How do you cover exposed hydrophobic side chains when serines and positive charges sit right beside them? That was the problem posed by this site on a bacterial anti-sigma factor antagonist. Nothing was measured at the bench: all structures and binding effects were computed.

Target sequence: MFIKKELSKEQVLLKISLPLDGETAVTFQEYLDELLAGPHKIITFDLTEVKAINSSSLGKILLFRQKLIDQVRTFQIRGCSDQLYSVFKLILFDRIIDIKKERTITI

Starting minibinder, 81 residues: SRLEELERLKEEYEEKILETYPEMVAKMLRVRRRGEREGMPEEEVEEEAEEIASRHDAKLERNVRRYAEIEKEIAELEAAQ

The two are predicted to dock like this:
Amino acid sequence: MFIKKELSKEQVLLKISLPLDGETAVTFQEYLDELLAGPHKIITFDLTEVKAINSSSLGKILLFRQKLIDQVRTFQIRGCSDQLYSVFKLILFDRIIDIKKERTITI
Amino acid sequence: SRLEELERLKEEYEEKILETYPEMVAKMLRVRRRGEREGMPEEEVEEEAEEIASRHDAKLERNVRRYAEIEKEIAELEAAQ
Repeated sequence: MFIKKELSKEQVLLKISLPLDGETAVTFQEYLDELLAGPHKIITFDLTEVKAINSSSLGKILLFRQKLIDQVRTFQIRGCSDQLYSVFKLILFDRIIDIKKERTITI
Repeated sequence: SRLEELERLKEEYEEKILETYPEMVAKMLRVRRRGEREGMPEEEVEEEAEEIASRHDAKLERNVRRYAEIEKEIAELEAAQ
């Protein structure tokens, strides 16, 4: 499941509860396109419940981030399992993406 | 020294790993732009994106393994000092 939640006028959170793979790829891209067209300056993904991400989905995230940078907008990951975070560190993804395991606190 | 050699190799493999990401992004951007121009179904775009990712996986996987081996050896040498 993908759940979009406005945290403020400037920040939106996308919580992802499905594997990011070929079966979810089209739906994931639809949410990315909607966020790119949206007004929020800060886009945060919560991946706490994501068990697996395939390589093409990692590429989607990187392209999404590049498009946000071109729009002077920010992308970050807040919420990530120990297992997924270890994968990100192993492939140096955490050097490219601002990633923290703790979730963004919502009021 | 061996530690100095390993630090240089670590930097070399860090660069190899990090360089794969801009390359993959550029290819994926080109597929998306072509899909827009030609009115490609989204499923076809995703299939081409998966092919791009698959071609980069082998290169990434090899470099990541070498990087991890280098990090492990550095840690062992530092613990022995």

The binder lay across the site on two helices. The first covered the target's Leu62, Leu63, Leu92 and Ile96, while the second reached its Ser55, Ser56 and Lys60. Each step mutated the template, meaning the best binder so far, and was judged against it.

Step 1 put alanine in place of Val25, leucine in place of Ala68 and asparagine in place of Gln81. Only Val25, on the first helix, had steady partners, target Leu62 and Leu63. With these mutations, the binder was expected to bind far less tightly. Its Ala25 kept only target Leu63, and Leu68 met target Leu90. Lost packing or added bulk could have been responsible.

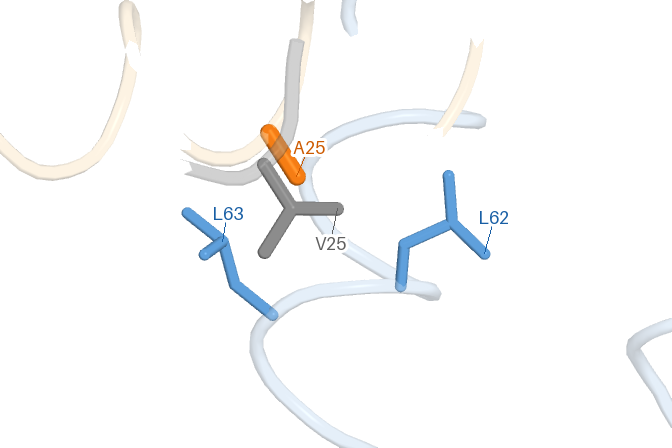
Alanine in place of Val25 near target Leu62 and Leu63, with the old side chain gray, the new orange and the target's residues blue. These views use one predicted model apiece and draw its polar contacts as dashes; the description keeps to bonds found in a majority of the models.

Step 2 tried histidine in place of Tyr21, alanine in place of Glu47 and glutamate in place of Ala49. Tyr21, on the first helix, had rested against target Leu62 and Ile96 and hydrogen-bonded to the backbone of target Ile91. Ala49 had grazed target Ser56, and Glu47 had no regular partner. Modelled against the target, the variant showed a large loss in affinity. His21 retained tyrosine's partners and Glu49 formed a salt bridge with target Lys60, so the new contacts did not explain the loss.

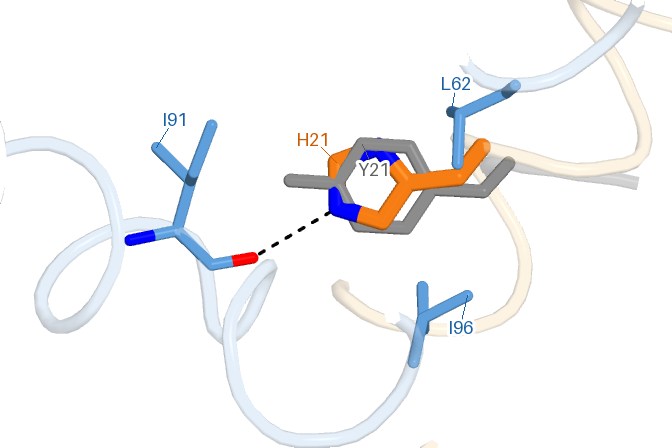
Histidine in place of Tyr21, with target Leu62, Ile91 and Ile96.

Step 3 paired histidine in place of Tyr21 with glutamine in place of Arg32, which had touched target Gln29 and Leu63 near the like charge of Lys60. The pair was predicted to render the binder much less potent at binding. Gln32 hydrogen-bonded to target Lys67, and His21 again kept the backbone bond. Two losses sharing histidine suggested that its smaller, more polar ring suited this hydrophobic patch poorly.

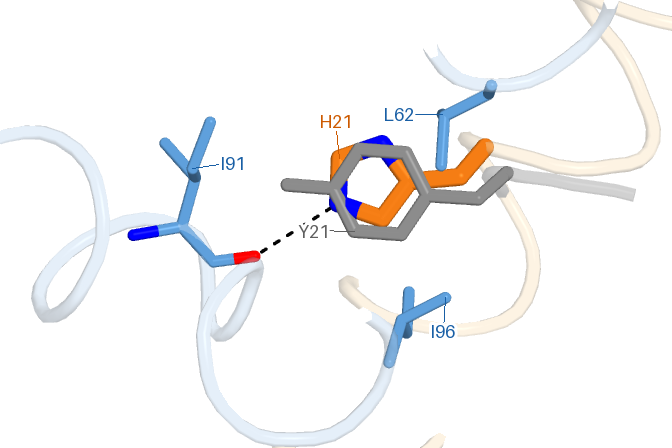
Histidine in place of Tyr21, beside target Leu62, Ile91 and Ile96.

Step 4 introduced phenylalanine in place of Met28, which had lain on target Gly59, and glutamate in place of Ala49, near target Ser56. With both, the binder was expected to bind far more tightly, and it became the template. From the first helix, Phe28 spanned target Ser56, Gly59, Lys60 and Leu63; from the second, Glu49 paired with that same lysine. Glycine, lacking a side chain, probably left room for a flat ring, though the ring's contribution could not be separated from the salt bridge's.

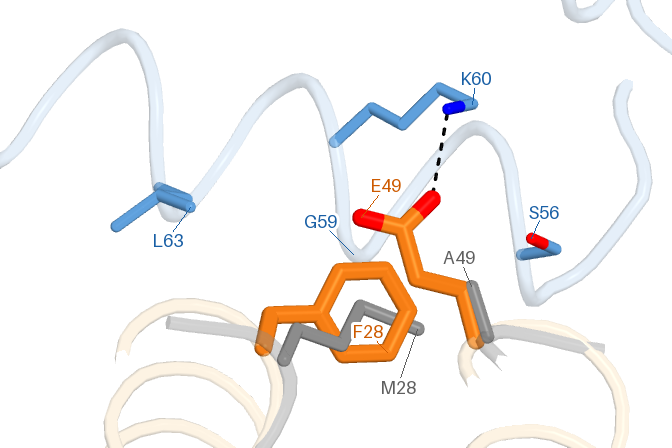
Phenylalanine in place of Met28 and glutamate in place of Ala49, with target Ser56, Gly59, Lys60 and Leu63.

Step 5 put histidine in place of Met24, which had touched target Gly59, and glutamine in place of Asp57, which had hydrogen-bonded to target Ser55. The computed result was a large drop in affinity. No reliable complex emerged, perhaps because histidine fitted less readily than flexible methionine, or because glutamine overshot the serine.

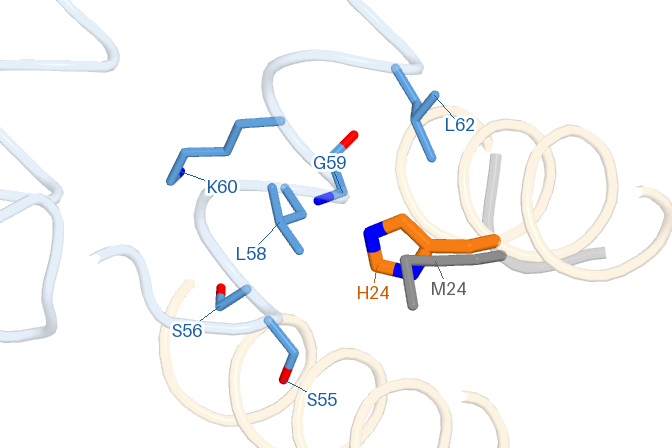
Histidine in place of Met24, overlaid on the template's pose near target Gly59 and Leu62.

Step 6 used aspartate in place of Tyr21, which by then also touched target Phe93, and serine in place of Ala53, which had sat on the second helix against target Ser55 and Ser56. These rendered the binder far less potent in the prediction. Its placement was uncertain, but burying a carboxylate among hydrophobic residues would plausibly be costly.

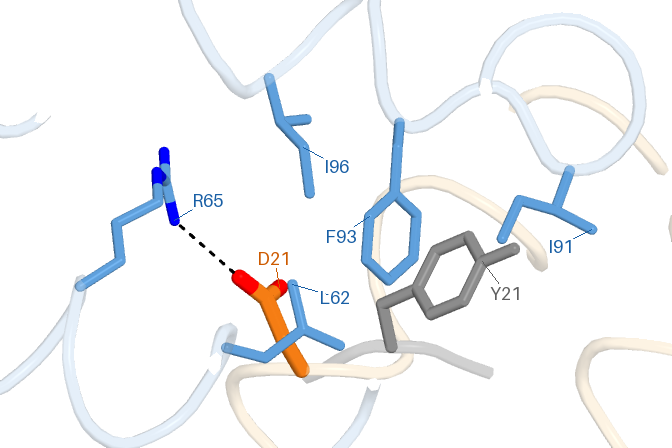
Aspartate in place of Tyr21, with target Leu62, Arg65, Ile91, Phe93 and Ile96.

Step 7 put serine in place of both Tyr21 and Ala53, plus glutamine in place of Glu49, the partner of target Lys60. With these, much weaker binding was expected. The binder could not be positioned with confidence. Losing the ring, the charge pair or both may have been the cause.

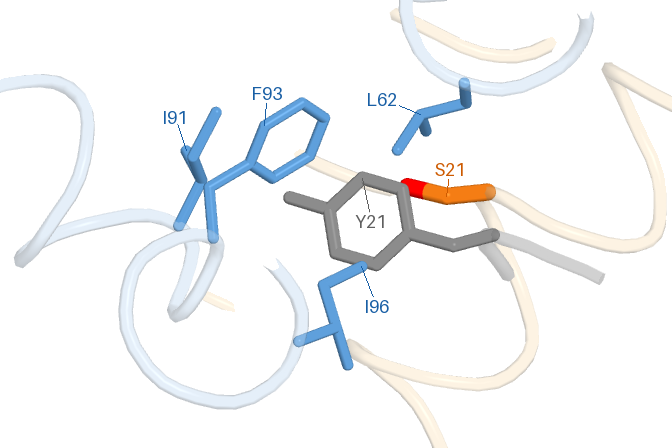
Serine in place of Tyr21, with target Leu62, Ile91, Phe93 and Ile96.

Step 8 put alanine in place of both Pro22 and Val25, and leucine in place of Met40 in the loop. Only Val25 had made steady contact, with target Leu62, Leu63 and Gln66. The variant showed a predicted gain in affinity and became the template. Binder Ala25 kept target Leu62, Met24 shifted onto that leucine, and Leu18 loosened its hold. Removing proline may have steadied the first helix, but no mutation was isolated, and the same valine replacement had accompanied a loss in step 1.

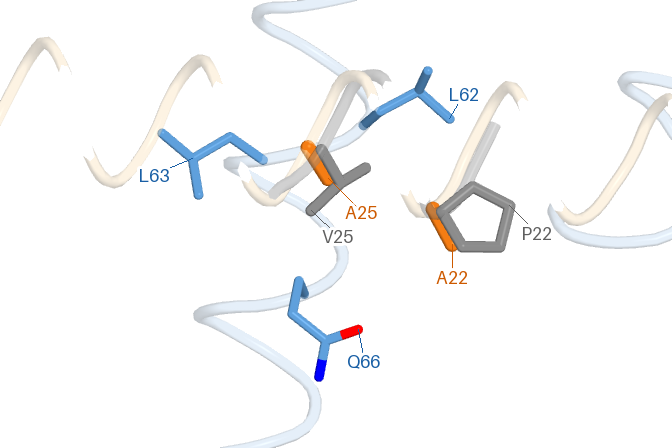
Alanine in place of Val25 and Pro22, with target Leu62, Leu63 and Gln66.

Step 9 tried isoleucine in place of Leu18, which had only brushed target Leu92, Arg95 and Ile96, and leucine in place of Phe28, the ring over target Gly59. This was predicted to render the binder far less potent. There was no dependable bound structure; branched leucine perhaps could not reproduce the ring's broad contact.

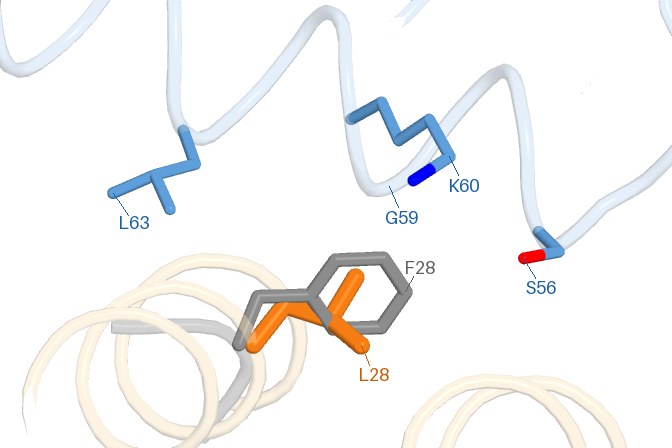
Leucine in place of Phe28, overlaid on the template's pose with target Ser56, Gly59, Lys60 and Leu63.

Step 10 put aspartate in place of Ala53 and serine in place of Asp57, both of which had contacted target Ser55. With this pair, the binder was expected to hold much less tightly. Its contacts could not be assigned. Aspartate may have crowded the target's serines, or Ser57 may have been too short to keep the hydrogen bond.

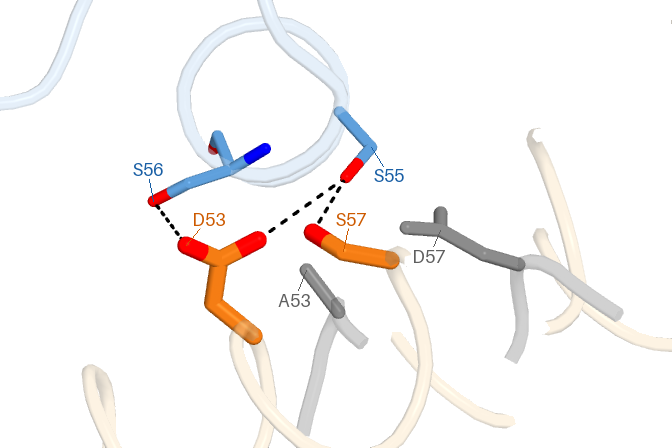
Aspartate in place of Ala53 and serine in place of Asp57, with target Ser55 and Ser56.

Step 11 used glutamine in place of both Arg32 and Glu49, partners of target Gln29 and Lys60 respectively, and arginine in place of Tyr67, which had touched target Leu92 and hydrogen-bonded to target Arg95. The variant showed a computed loss in affinity, milder than the earlier ones. Gln32 reached target Lys67, Gln49 made a hydrogen bond where the salt bridge had been, and Arg67 sat near target Arg95. Poorer charge matching was a likely reason.

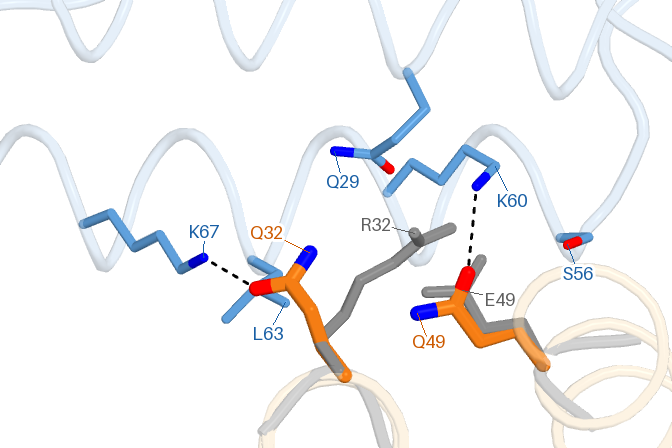
Glutamine in place of Arg32 and Glu49, with target Gln29, Lys60 and Lys67.

Step 12 combined aspartate in place of Glu14, leucine in place of Phe28 and arginine in place of Leu29. Glu14 had formed a salt bridge with target Arg95, and the other two had shared target Leu63. The mutations rendered the modelled binder much less potent. It docked differently, with Asp14 at target Ser55 and both Leu28 and Arg29 at target Leu92, suggesting that the original fit had been disrupted.

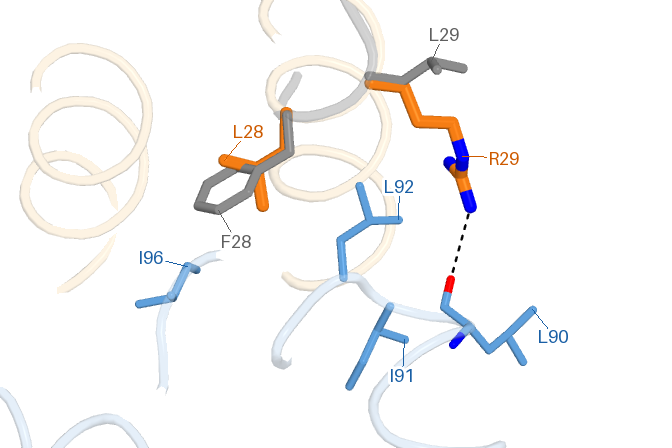
Leucine in place of Phe28 and arginine in place of Leu29 near target Leu90 and Leu92, with the template overlaid on the new pose.

Step 13 put leucine in place of Phe28, methionine in place of Leu29 and valine in place of Ala53, residues that had faced the target's helix from Ser55 to Leu63. With all three, far looser binding was expected. No trustworthy arrangement was found. Every Leu28 variant had now fared badly, pointing toward the missing ring, although valine could also have crowded the serines.

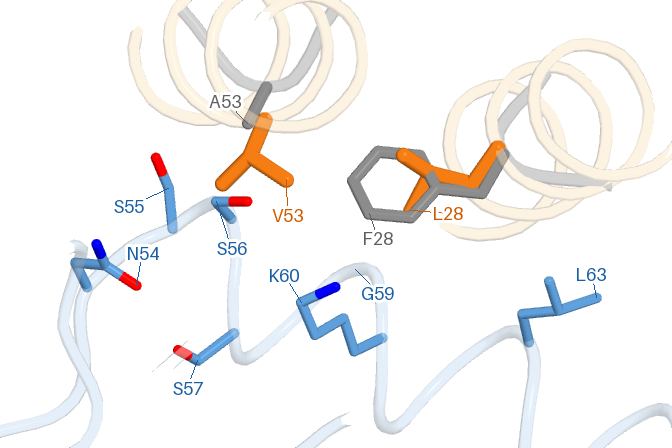
Leucine in place of Phe28 and valine in place of Ala53, overlaid on the template's pose near target Ser55, Ser56 and Gly59.

Step 14 tried glycine in place of Leu29, which had leaned on target Leu63, and alanine in place of Ser54, which had no lasting contact. The variant showed essentially no change in predicted affinity, so the template stayed. Gly29 scarcely reached target Leu63. That contact was probably dispensable, unless helix-favoring alanine offset its loss.

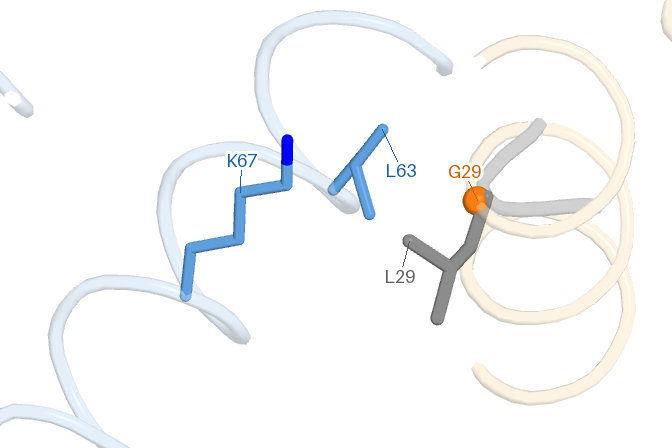
Glycine in place of Leu29, with target Leu63 and Lys67.

Step 15 put phenylalanine in place of Tyr21, which had bonded to the backbone of target Ile91, and aspartate in place of Glu49, opposite target Lys60. These were predicted to render the binder far less potent. The bound geometry was unresolved. Phenylalanine lacks tyrosine's hydroxyl and aspartate has less reach than glutamate, so either polar contact might have failed.

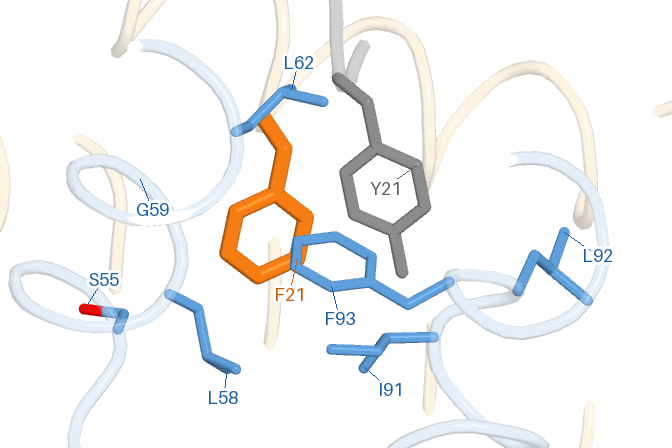
Phenylalanine in place of Tyr21, with target Leu62, Ile91 and Phe93.

Step 16 used glycine in place of the binder's Ala25, proline in place of Asp57 and serine in place of Tyr67, whose partners had included target Leu62, Ser55 and Arg95 respectively. With these, the binder was expected to bind much less tightly. It adopted another orientation, with Gly25 skimming target Leu92, Ser67 skimming target Ser56, and Pro57 lacking a steady partner. Glycine and proline may have destabilized the helices.

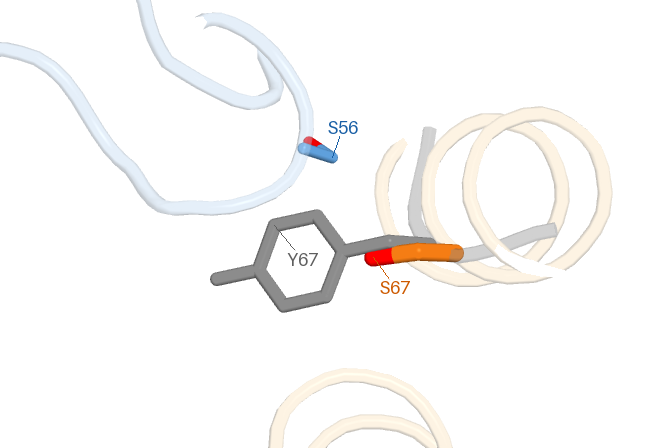
Serine in place of Tyr67 near target Ser56, with the template overlaid on the new pose.

Step 17 put serine in place of both Tyr21 and Asp57, the hydrogen-bond partners of target Ile91 and Ser55, and tyrosine in place of Phe28, over target Gly59. The variant showed a steep loss in computed affinity and no convincing docked structure. Removing the two bonding side chains could have sufficed, so this said little about Tyr28.

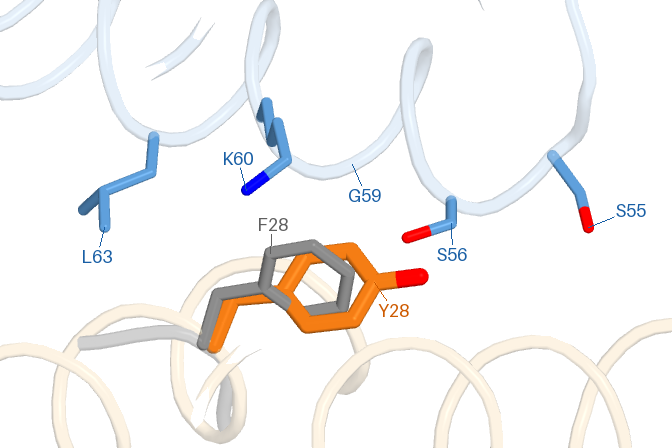
Tyrosine in place of Phe28, overlaid on the template's pose near target Ser56, Gly59, Lys60 and Leu63.

Step 18 tried glutamate in place of Leu18, at the fringe of target Leu92, Arg95 and Ile96, and valine in place of Tyr21, against target Leu62, Phe93 and Ile96. The pair was predicted to render the binder much less potent. Its position remained uncertain, but valine presumably supplied neither tyrosine's reach nor its hydrogen bond.

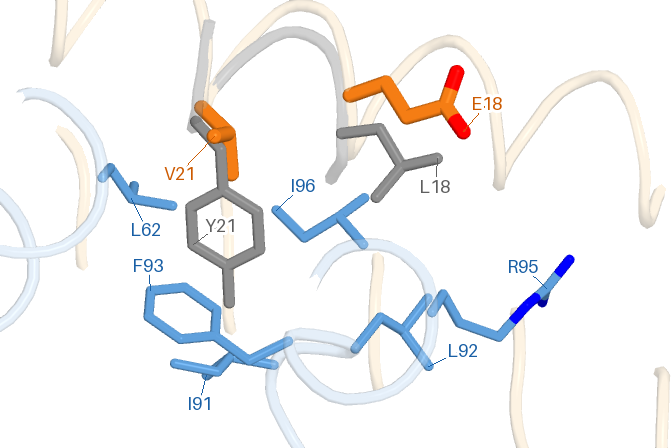
Valine in place of Tyr21 and glutamate in place of Leu18, with target Leu62, Ile91, Arg95 and Ile96.

The best design overall was the template from step 8, carrying Ala22, Ala25, Phe28, Leu40 and Glu49. It had a confidently modelled interface and was predicted to bind far more tightly than the start.

Final sequence: SRLEELERLKEEYEEKILETYAEMAAKFLRVRRRGEREGLPEEEVEEEEEEIASRHDAKLERNVRRYAEIEKEIAELEAAQ

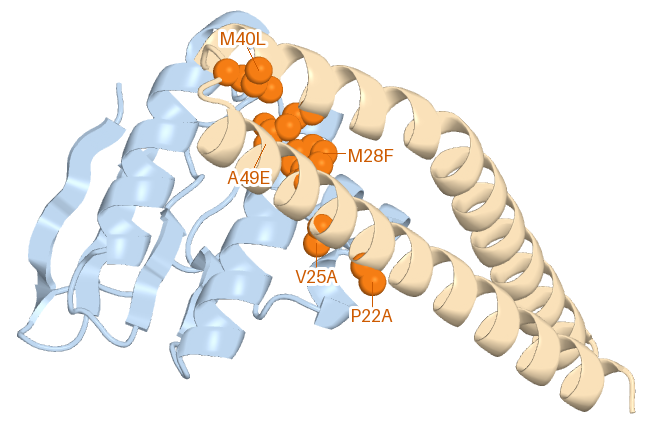
The final complex, with the target pale blue, the binder pale orange and side chains that differ from the start as orange spheres.

For this target, the predictions favored two aromatic residues on the binder's first helix: tyrosine at 21, covering target Leu62, Phe93 and Ile96 while bonding to the Ile91 backbone, and phenylalanine at 28, lying over target Gly59. The best design also had methionine at 24 and alanine at 25 against target Leu62, and no proline at 22. Leucine at 29 appeared optional.

Around that core, they favored a small residue at 53 and aspartate at 57 facing the target's serines, glutamate at 49 joining Glu46 at target Lys60, and Glu14 and Tyr67 beside target Arg95. They disfavored shrinking either ring, enlarging position 53, removing acidic partners or adding positive charge near the target's basic residues, and putting proline in a contact helix. Because mutations always came in groups, each single-position preference remained an inference.